# Reshaping a nanobody against a bacterial recombinase

The target, a bacterial recombinase: MCSNRYKVKGEKGFQNKHIDDRVLYQTFINTFNVIIENKDYFMEKWKDGLKNEDVLVRYKSNQFIKIIEKAEAIKKFDVNLFLKLIEKLTVFEGEKIIVSLLDGTEIEVVIE

The starting nanobody: EVQLVESGGGLVQAGGSLRLSCVASGITPSFEYSAWYRQPPGNERDWVATISDRILLQADSVKGRFTVSRDNAKNTLYLQMNSLEPEDTATYYCWDKDWRIWGQGTLVTVSS

The site pairs a helical surface, including target N30, V34, E37 and Y41, with a strand running from I107 to I111 and followed by E112. Numbering is sequential along each chain, with no antibody scheme.

All structures and binding effects here are computed, so experiments might disagree. The starting nanobody, our first lead, has no reliable placement on the target. Each variant mutates the current lead, and only improvements carry forward.

## R54->N + L56->I

With R54->N + L56->I in the CDR2 loop, predicted recognition is about unchanged. A defined pose does emerge: binder N54 and I56 form backbone hydrogen bonds with target V110 and E108, respectively, and I56 rests against V110. Still, the starting design stays.

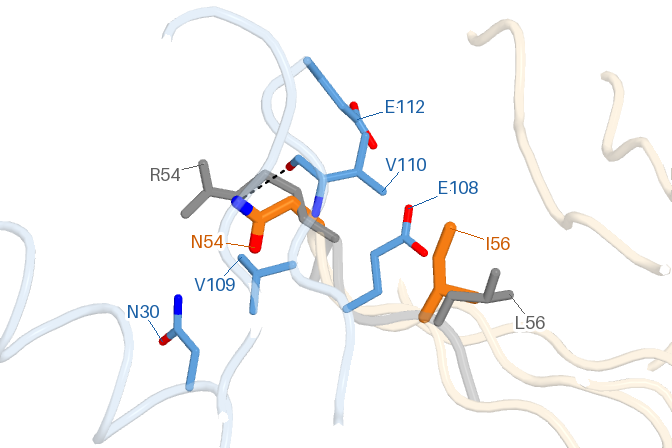
R54->N + L56->I near target E108 and V110, with old side chains gray, new ones orange and target residues blue. Only one of the repeated predictions is pictured each time, with dashes for its possible hydrogen bonds; the description keeps to bonds found in a majority of the models.

## I55->Y + L57->R

When I55->Y + L57->R are present, the modelled hold loosens. Two aliphatic CDR2 side chains give way to an aromatic ring and a positive charge, with no dependable pose to explain the loss.

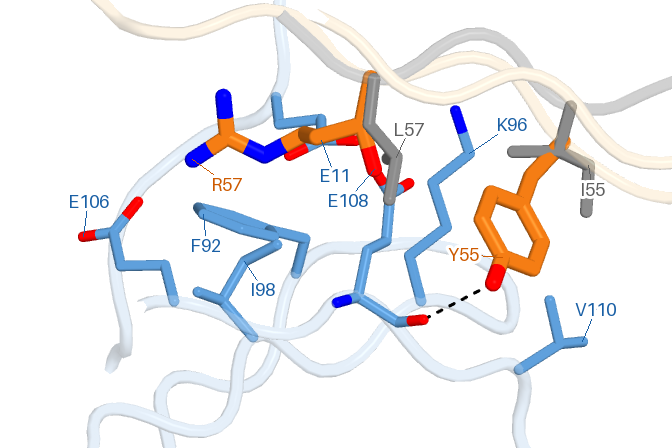
I55->Y + L57->R near target F92, E106 and E108, with the old binder overlaid on the new pose.

## S52->G + L56->F

Next is S52->G + L56->F, and predicted affinity worsens. Glycine makes CDR2 more flexible and phenylalanine adds bulk, but their contacts remain uncertain.

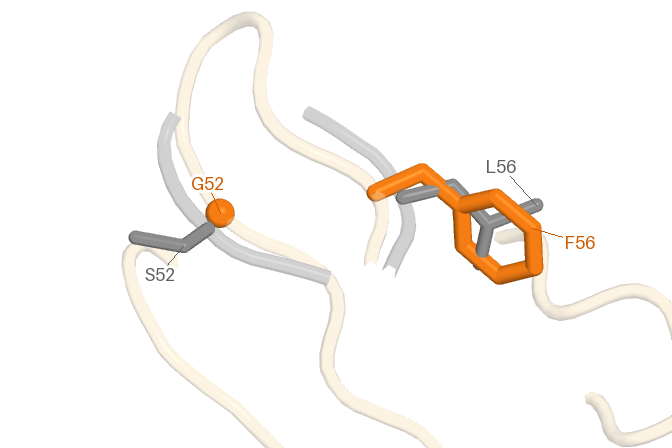
S52->G + L56->F, with the old binder overlaid on the new pose and no target residue close enough to draw.

## Y33->I + I55->E

Between the current lead and Y33->I + I55->E, the better predicted binder is the lead. CDR1 loses a ring and CDR2 gains a negative charge. Neither design docks convincingly, leaving the cause open.

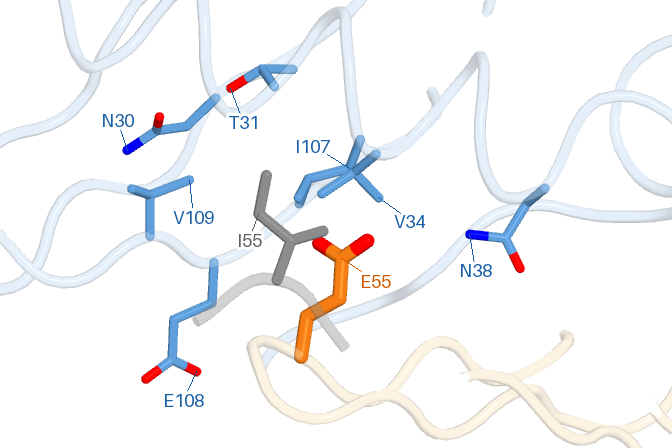
I55->E near target N30, T31 and V109.

## R54->H + K97->Y

Variant R54->H + K97->Y is predicted to lower affinity. Rings replace positively charged side chains in CDR2 and CDR3, again without trustworthy contacts to interpret.

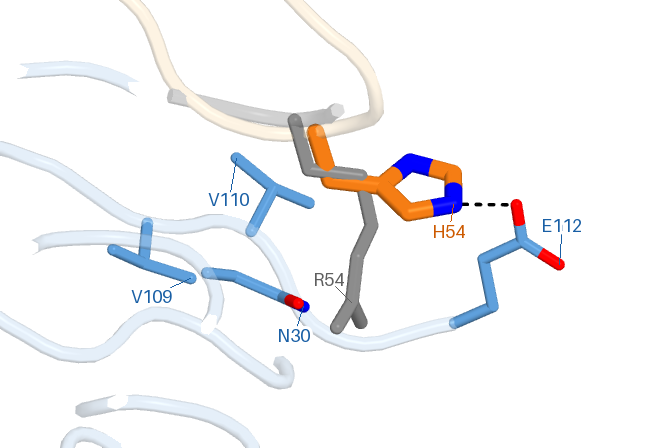
R54->H near target V110 and E112.

## S52->W + L56->I

Altering the binder by S52->W + L56->I tightens its modelled grip. It now settles into place, with W52 against target N30, N33 and V34, and I56 against target V110. Tryptophan offers the helix far more surface than serine, which plausibly helps, though neither mutation is tested alone. This becomes the current lead.

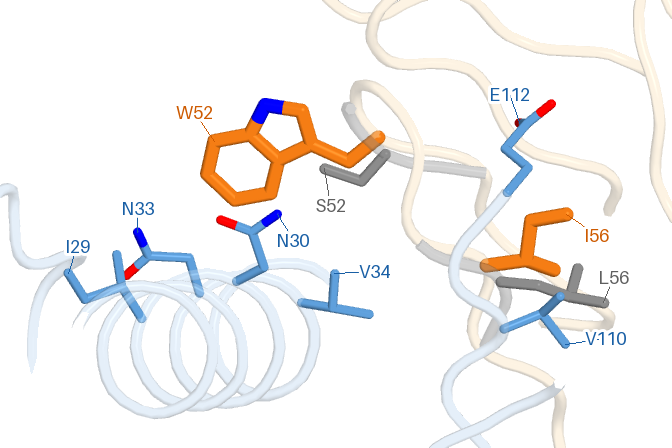
S52->W + L56->I near target N30, V34 and V110, with the old binder overlaid on the new pose.

## Y33->L + R54->Y

Make Y33->L + R54->Y, and predicted recognition deteriorates sharply. In the lead, binder Y33 grazes target N33, V34 and E37, while R54 lies against target E112. The variant has no reliable pose, so the damage cannot be traced to either position.

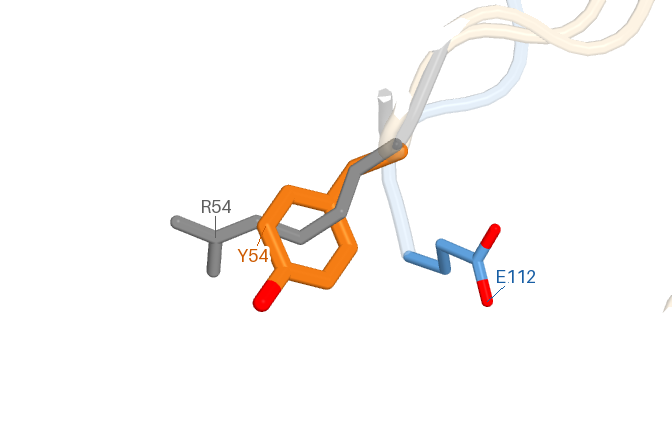
R54->Y beside target E112, with the variant overlaid on the earlier pose.

## Y33->L + I56->L

With Y33->L + I56->L in place, the computed hold loosens greatly. Binder Y33's light helix contact and I56's packing against target V110 give way to an uncertain placement. Leucine and isoleucine are the same size, so branching may matter at 56, but losing Y33 could equally be responsible.

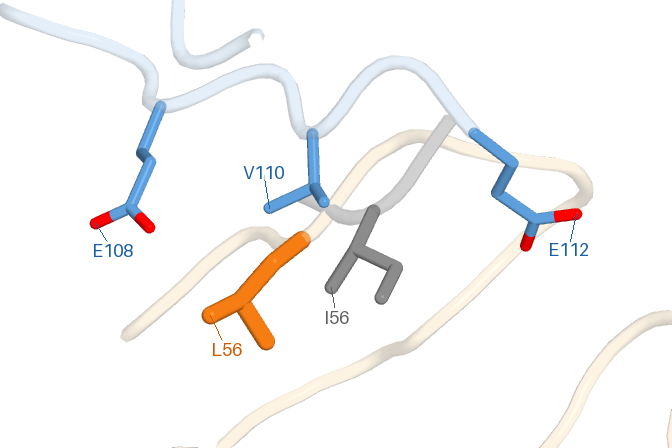
I56->L near target E108, V110 and E112.

## Y33->F + D53->W

For Y33->F + D53->W, predicted affinity is much worse. Binder position 33 loses only a hydroxyl, while D53, which brushes target E112, becomes far bulkier. Removing an acid near another acid sounds helpful, yet the binder no longer docks clearly.

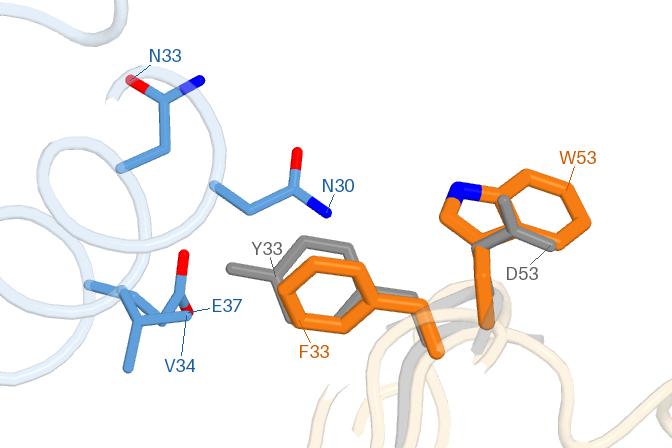
Y33->F + D53->W near target N30, N33 and E37, with the variant overlaid on the earlier pose.

## I51->L + W95->S

Compare I51->L + W95->S with the current lead, and the lead is predicted to bind far better. Binder I51 has no lasting target contact, whereas W95 in CDR3 leans on target E37. The pose becomes uncertain, perhaps through losing that ring or disturbing CDR2's internal packing.

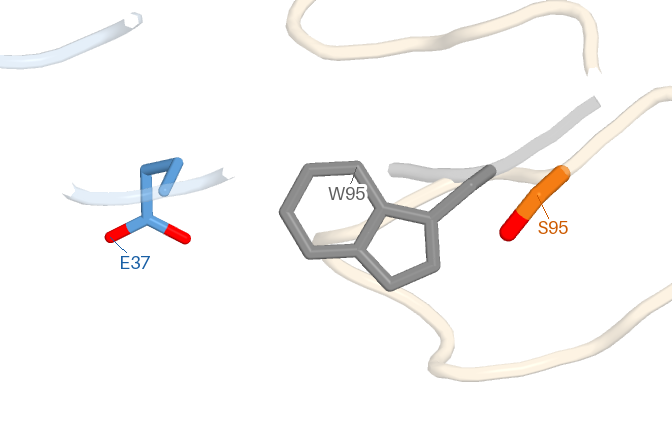
W95->S beside target E37.

## R54->S + A59->T

Variant R54->S + A59->T is computed to lower affinity steeply. In the lead, binder R54 meets target E112 and A59 meets target Y41. Branched threonine might crowd Y41, but the variant offers no settled pose to check.

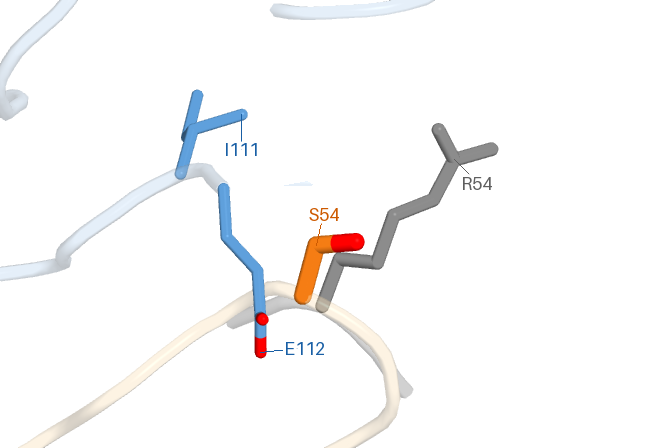
R54->S near target I111 and E112, with the variant overlaid on the earlier pose.

## L57->R + R100->S

The binder takes L57->R + R100->S, and its predicted grip is greatly loosened. Binder L57 nestles against target V34 and I107, while R100 in CDR3 only skims target E37. Placing a charge in that hydrophobic patch is a plausible reason the defined pose disappears.

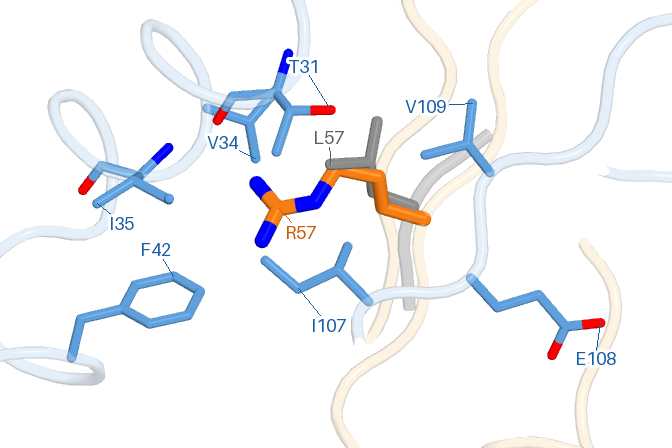
L57->R near target V34, I107 and V109, with the variant overlaid on the earlier pose.

## R54->N + Q58->Y

Make R54->N + Q58->Y, and predicted recognition improves greatly. Binder N54 replaces arginine's packing against target E112 with a backbone hydrogen bond. Where Q58 hardly reaches target E108, Y58 pairs with its backbone and lies against both E108 and V110.

CDR2 thus appears fastened at both ends of the target strand. Elsewhere, binder I55 loses contact with target V109, and binder D46 replaces A59 and D60 against target Y41, though near the like-charged target E44. This becomes the current lead, with the two mutations sharing credit.

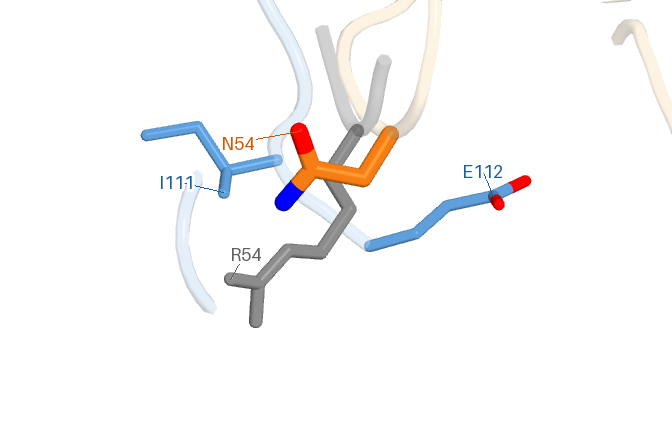
R54->N near target I111 and E112.

## W52->L + L57->I

Given W52->L + L57->I, the modelled hold tightens. Binder L52 keeps target N30 and V34 but releases N33, whose backbone now hydrogen-bonds with binder Y33. The smaller leucine may make room for that bond. Binder I57 touches the same target residues as L57: T31, V34, I107 and V109.

Binder I55 and A59 also regain their contacts, and D46 moves away from target E44. This is now the current lead.

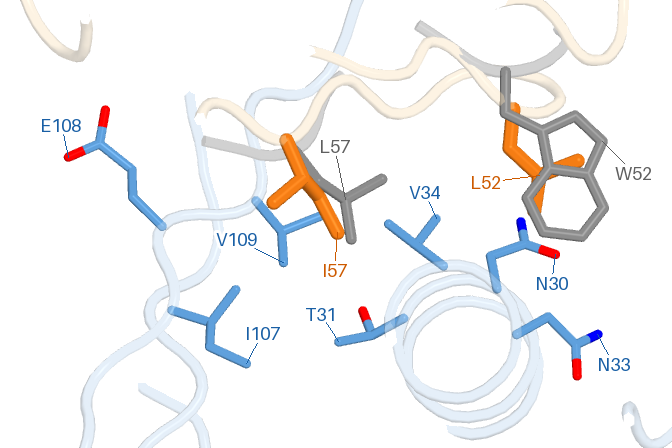
W52->L + L57->I near target N30, N33, V34 and I107.

## I55->V + I56->Y

Next is I55->V + I56->Y, and predicted affinity falls sharply. Binder V55 keeps target N30 and V109 and adds T27. Position 56 shifts its backbone bond from target V110 to E108, while binder I57 and Y58 lose target V109 and V110, respectively. The larger ring may disrupt how CDR2 lines up with the strand.

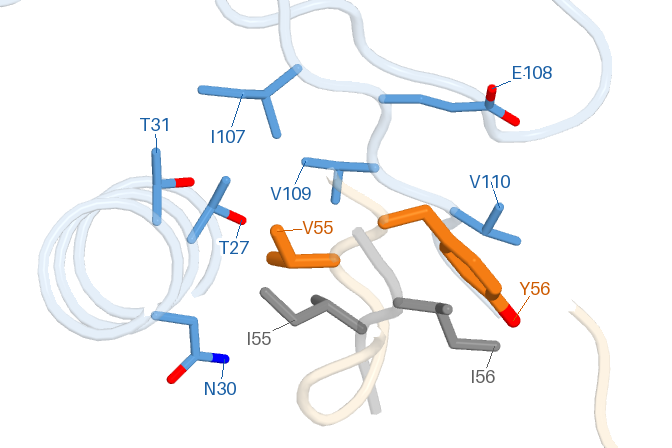
I55->V + I56->Y near target T27, N30, E108 and V110.

## L52->W + D98->S

Of the current lead and L52->W + D98->S, the lead is by far the better predicted binder. Binder W52 trades target V34 for N33, and binder Y33 loses its hydrogen bond, consistent with crowding. Position 98 in CDR3 makes no persistent contact either way, although an indirect effect is possible.

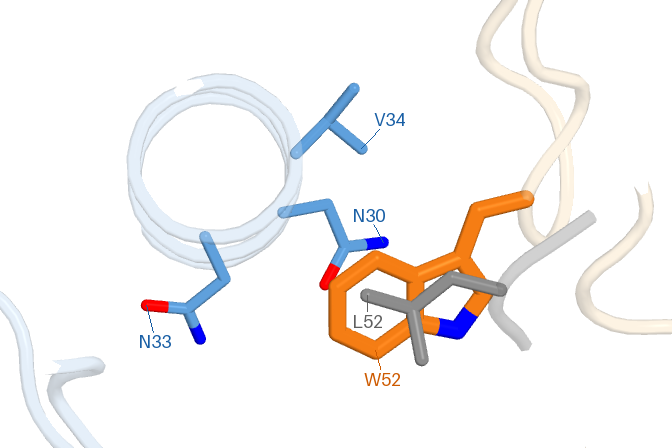
L52->W near target N30, N33 and V34.

## N54->S + I57->A

Variant N54->S + I57->A is expected to lower affinity. Binder S54 preserves the backbone bond to target E112, but A57 only grazes the patch that isoleucine fills, and binder Y58 loses target V110. Poorer hydrophobic packing seems the likelier cause.

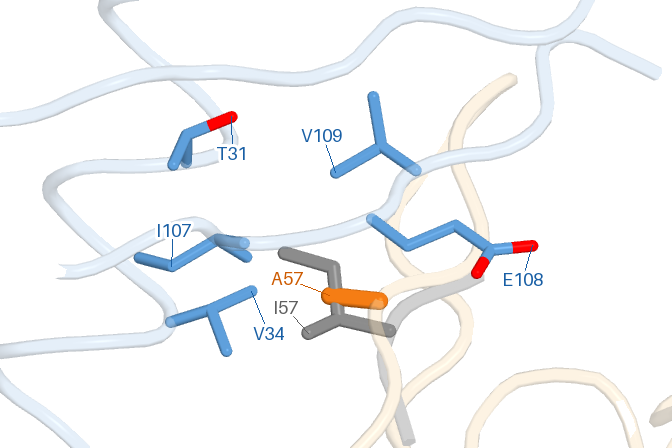
I57->A near target T31, V34, I107 and V109.

## L52->W + I55->V

Altering the binder by L52->W + I55->V greatly loosens its computed grip. Binder V55 keeps isoleucine's partners, but W52 trades target N30 for N33. Binder Y33 again loses its bond, W47 leaves target V34, and the backbone bonds of N54 and I56 slip two residues along the target strand. Tryptophan may fit poorly in this arrangement, despite appearing in an earlier gain.

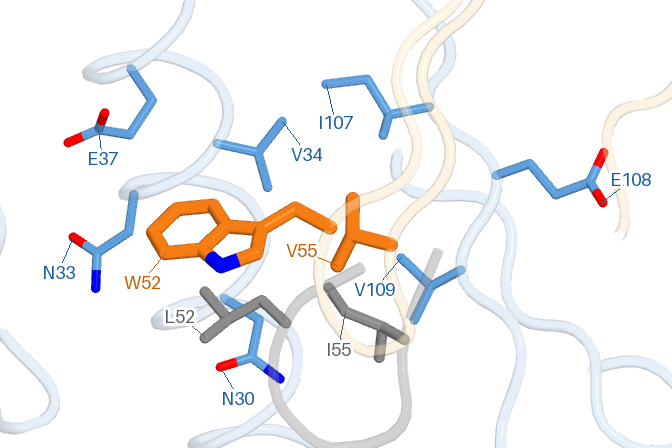
L52->W + I55->V near target N30, N33, V34 and V109.

## What this target wants

The best design carries S52->L + R54->N + L56->I + L57->I + Q58->Y, all in CDR2. It has a confidently modelled interface and is predicted to bind far better than the start.

Its sequence: EVQLVESGGGLVQAGGSLRLSCVASGITPSFEYSAWYRQPPGNERDWVATILDNIIIYADSVKGRFTVSRDNAKNTLYLQMNSLEPEDTATYYCWDKDWRIWGQGTLVTVSS

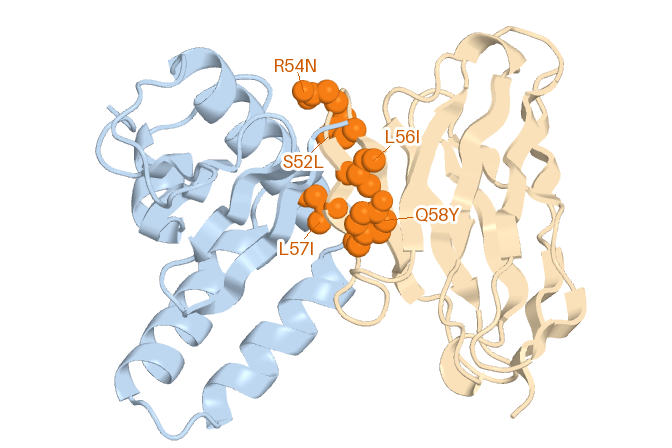
The final complex, with the target pale blue, the binder pale orange and side chains that differ from the start as orange spheres.

The predictions favor a CDR2 that pairs with the target strand while packing against the neighboring helix. Binder N54 and I56 bond to the backbone of target E112 and V110, and aromatic Y58 covers V110. Medium-sized aliphatic side chains supply the core: binder L52 against target N30 and V34, I55 against N30 and V109, and I57 among T31, V34, I107 and V109.

Around that core, binder Y33 and Y37 hydrogen-bond to target N33 and N38, and binder W47 and W95 lay broad rings on the helical surface. Binder D60, R70 and K97 form salt bridges with target K45, E112 and E37, respectively.

Because the mutations come in pairs, single-position rules are inferences. The predictions favor keeping binder Y33 and W95, with isoleucines at 55 to 57. They disfavor charge at 55 or 57, a tiny side chain at 57, aromatic rings at 55 or 56 and, once the strand is paired, tryptophan in place of leucine at 52.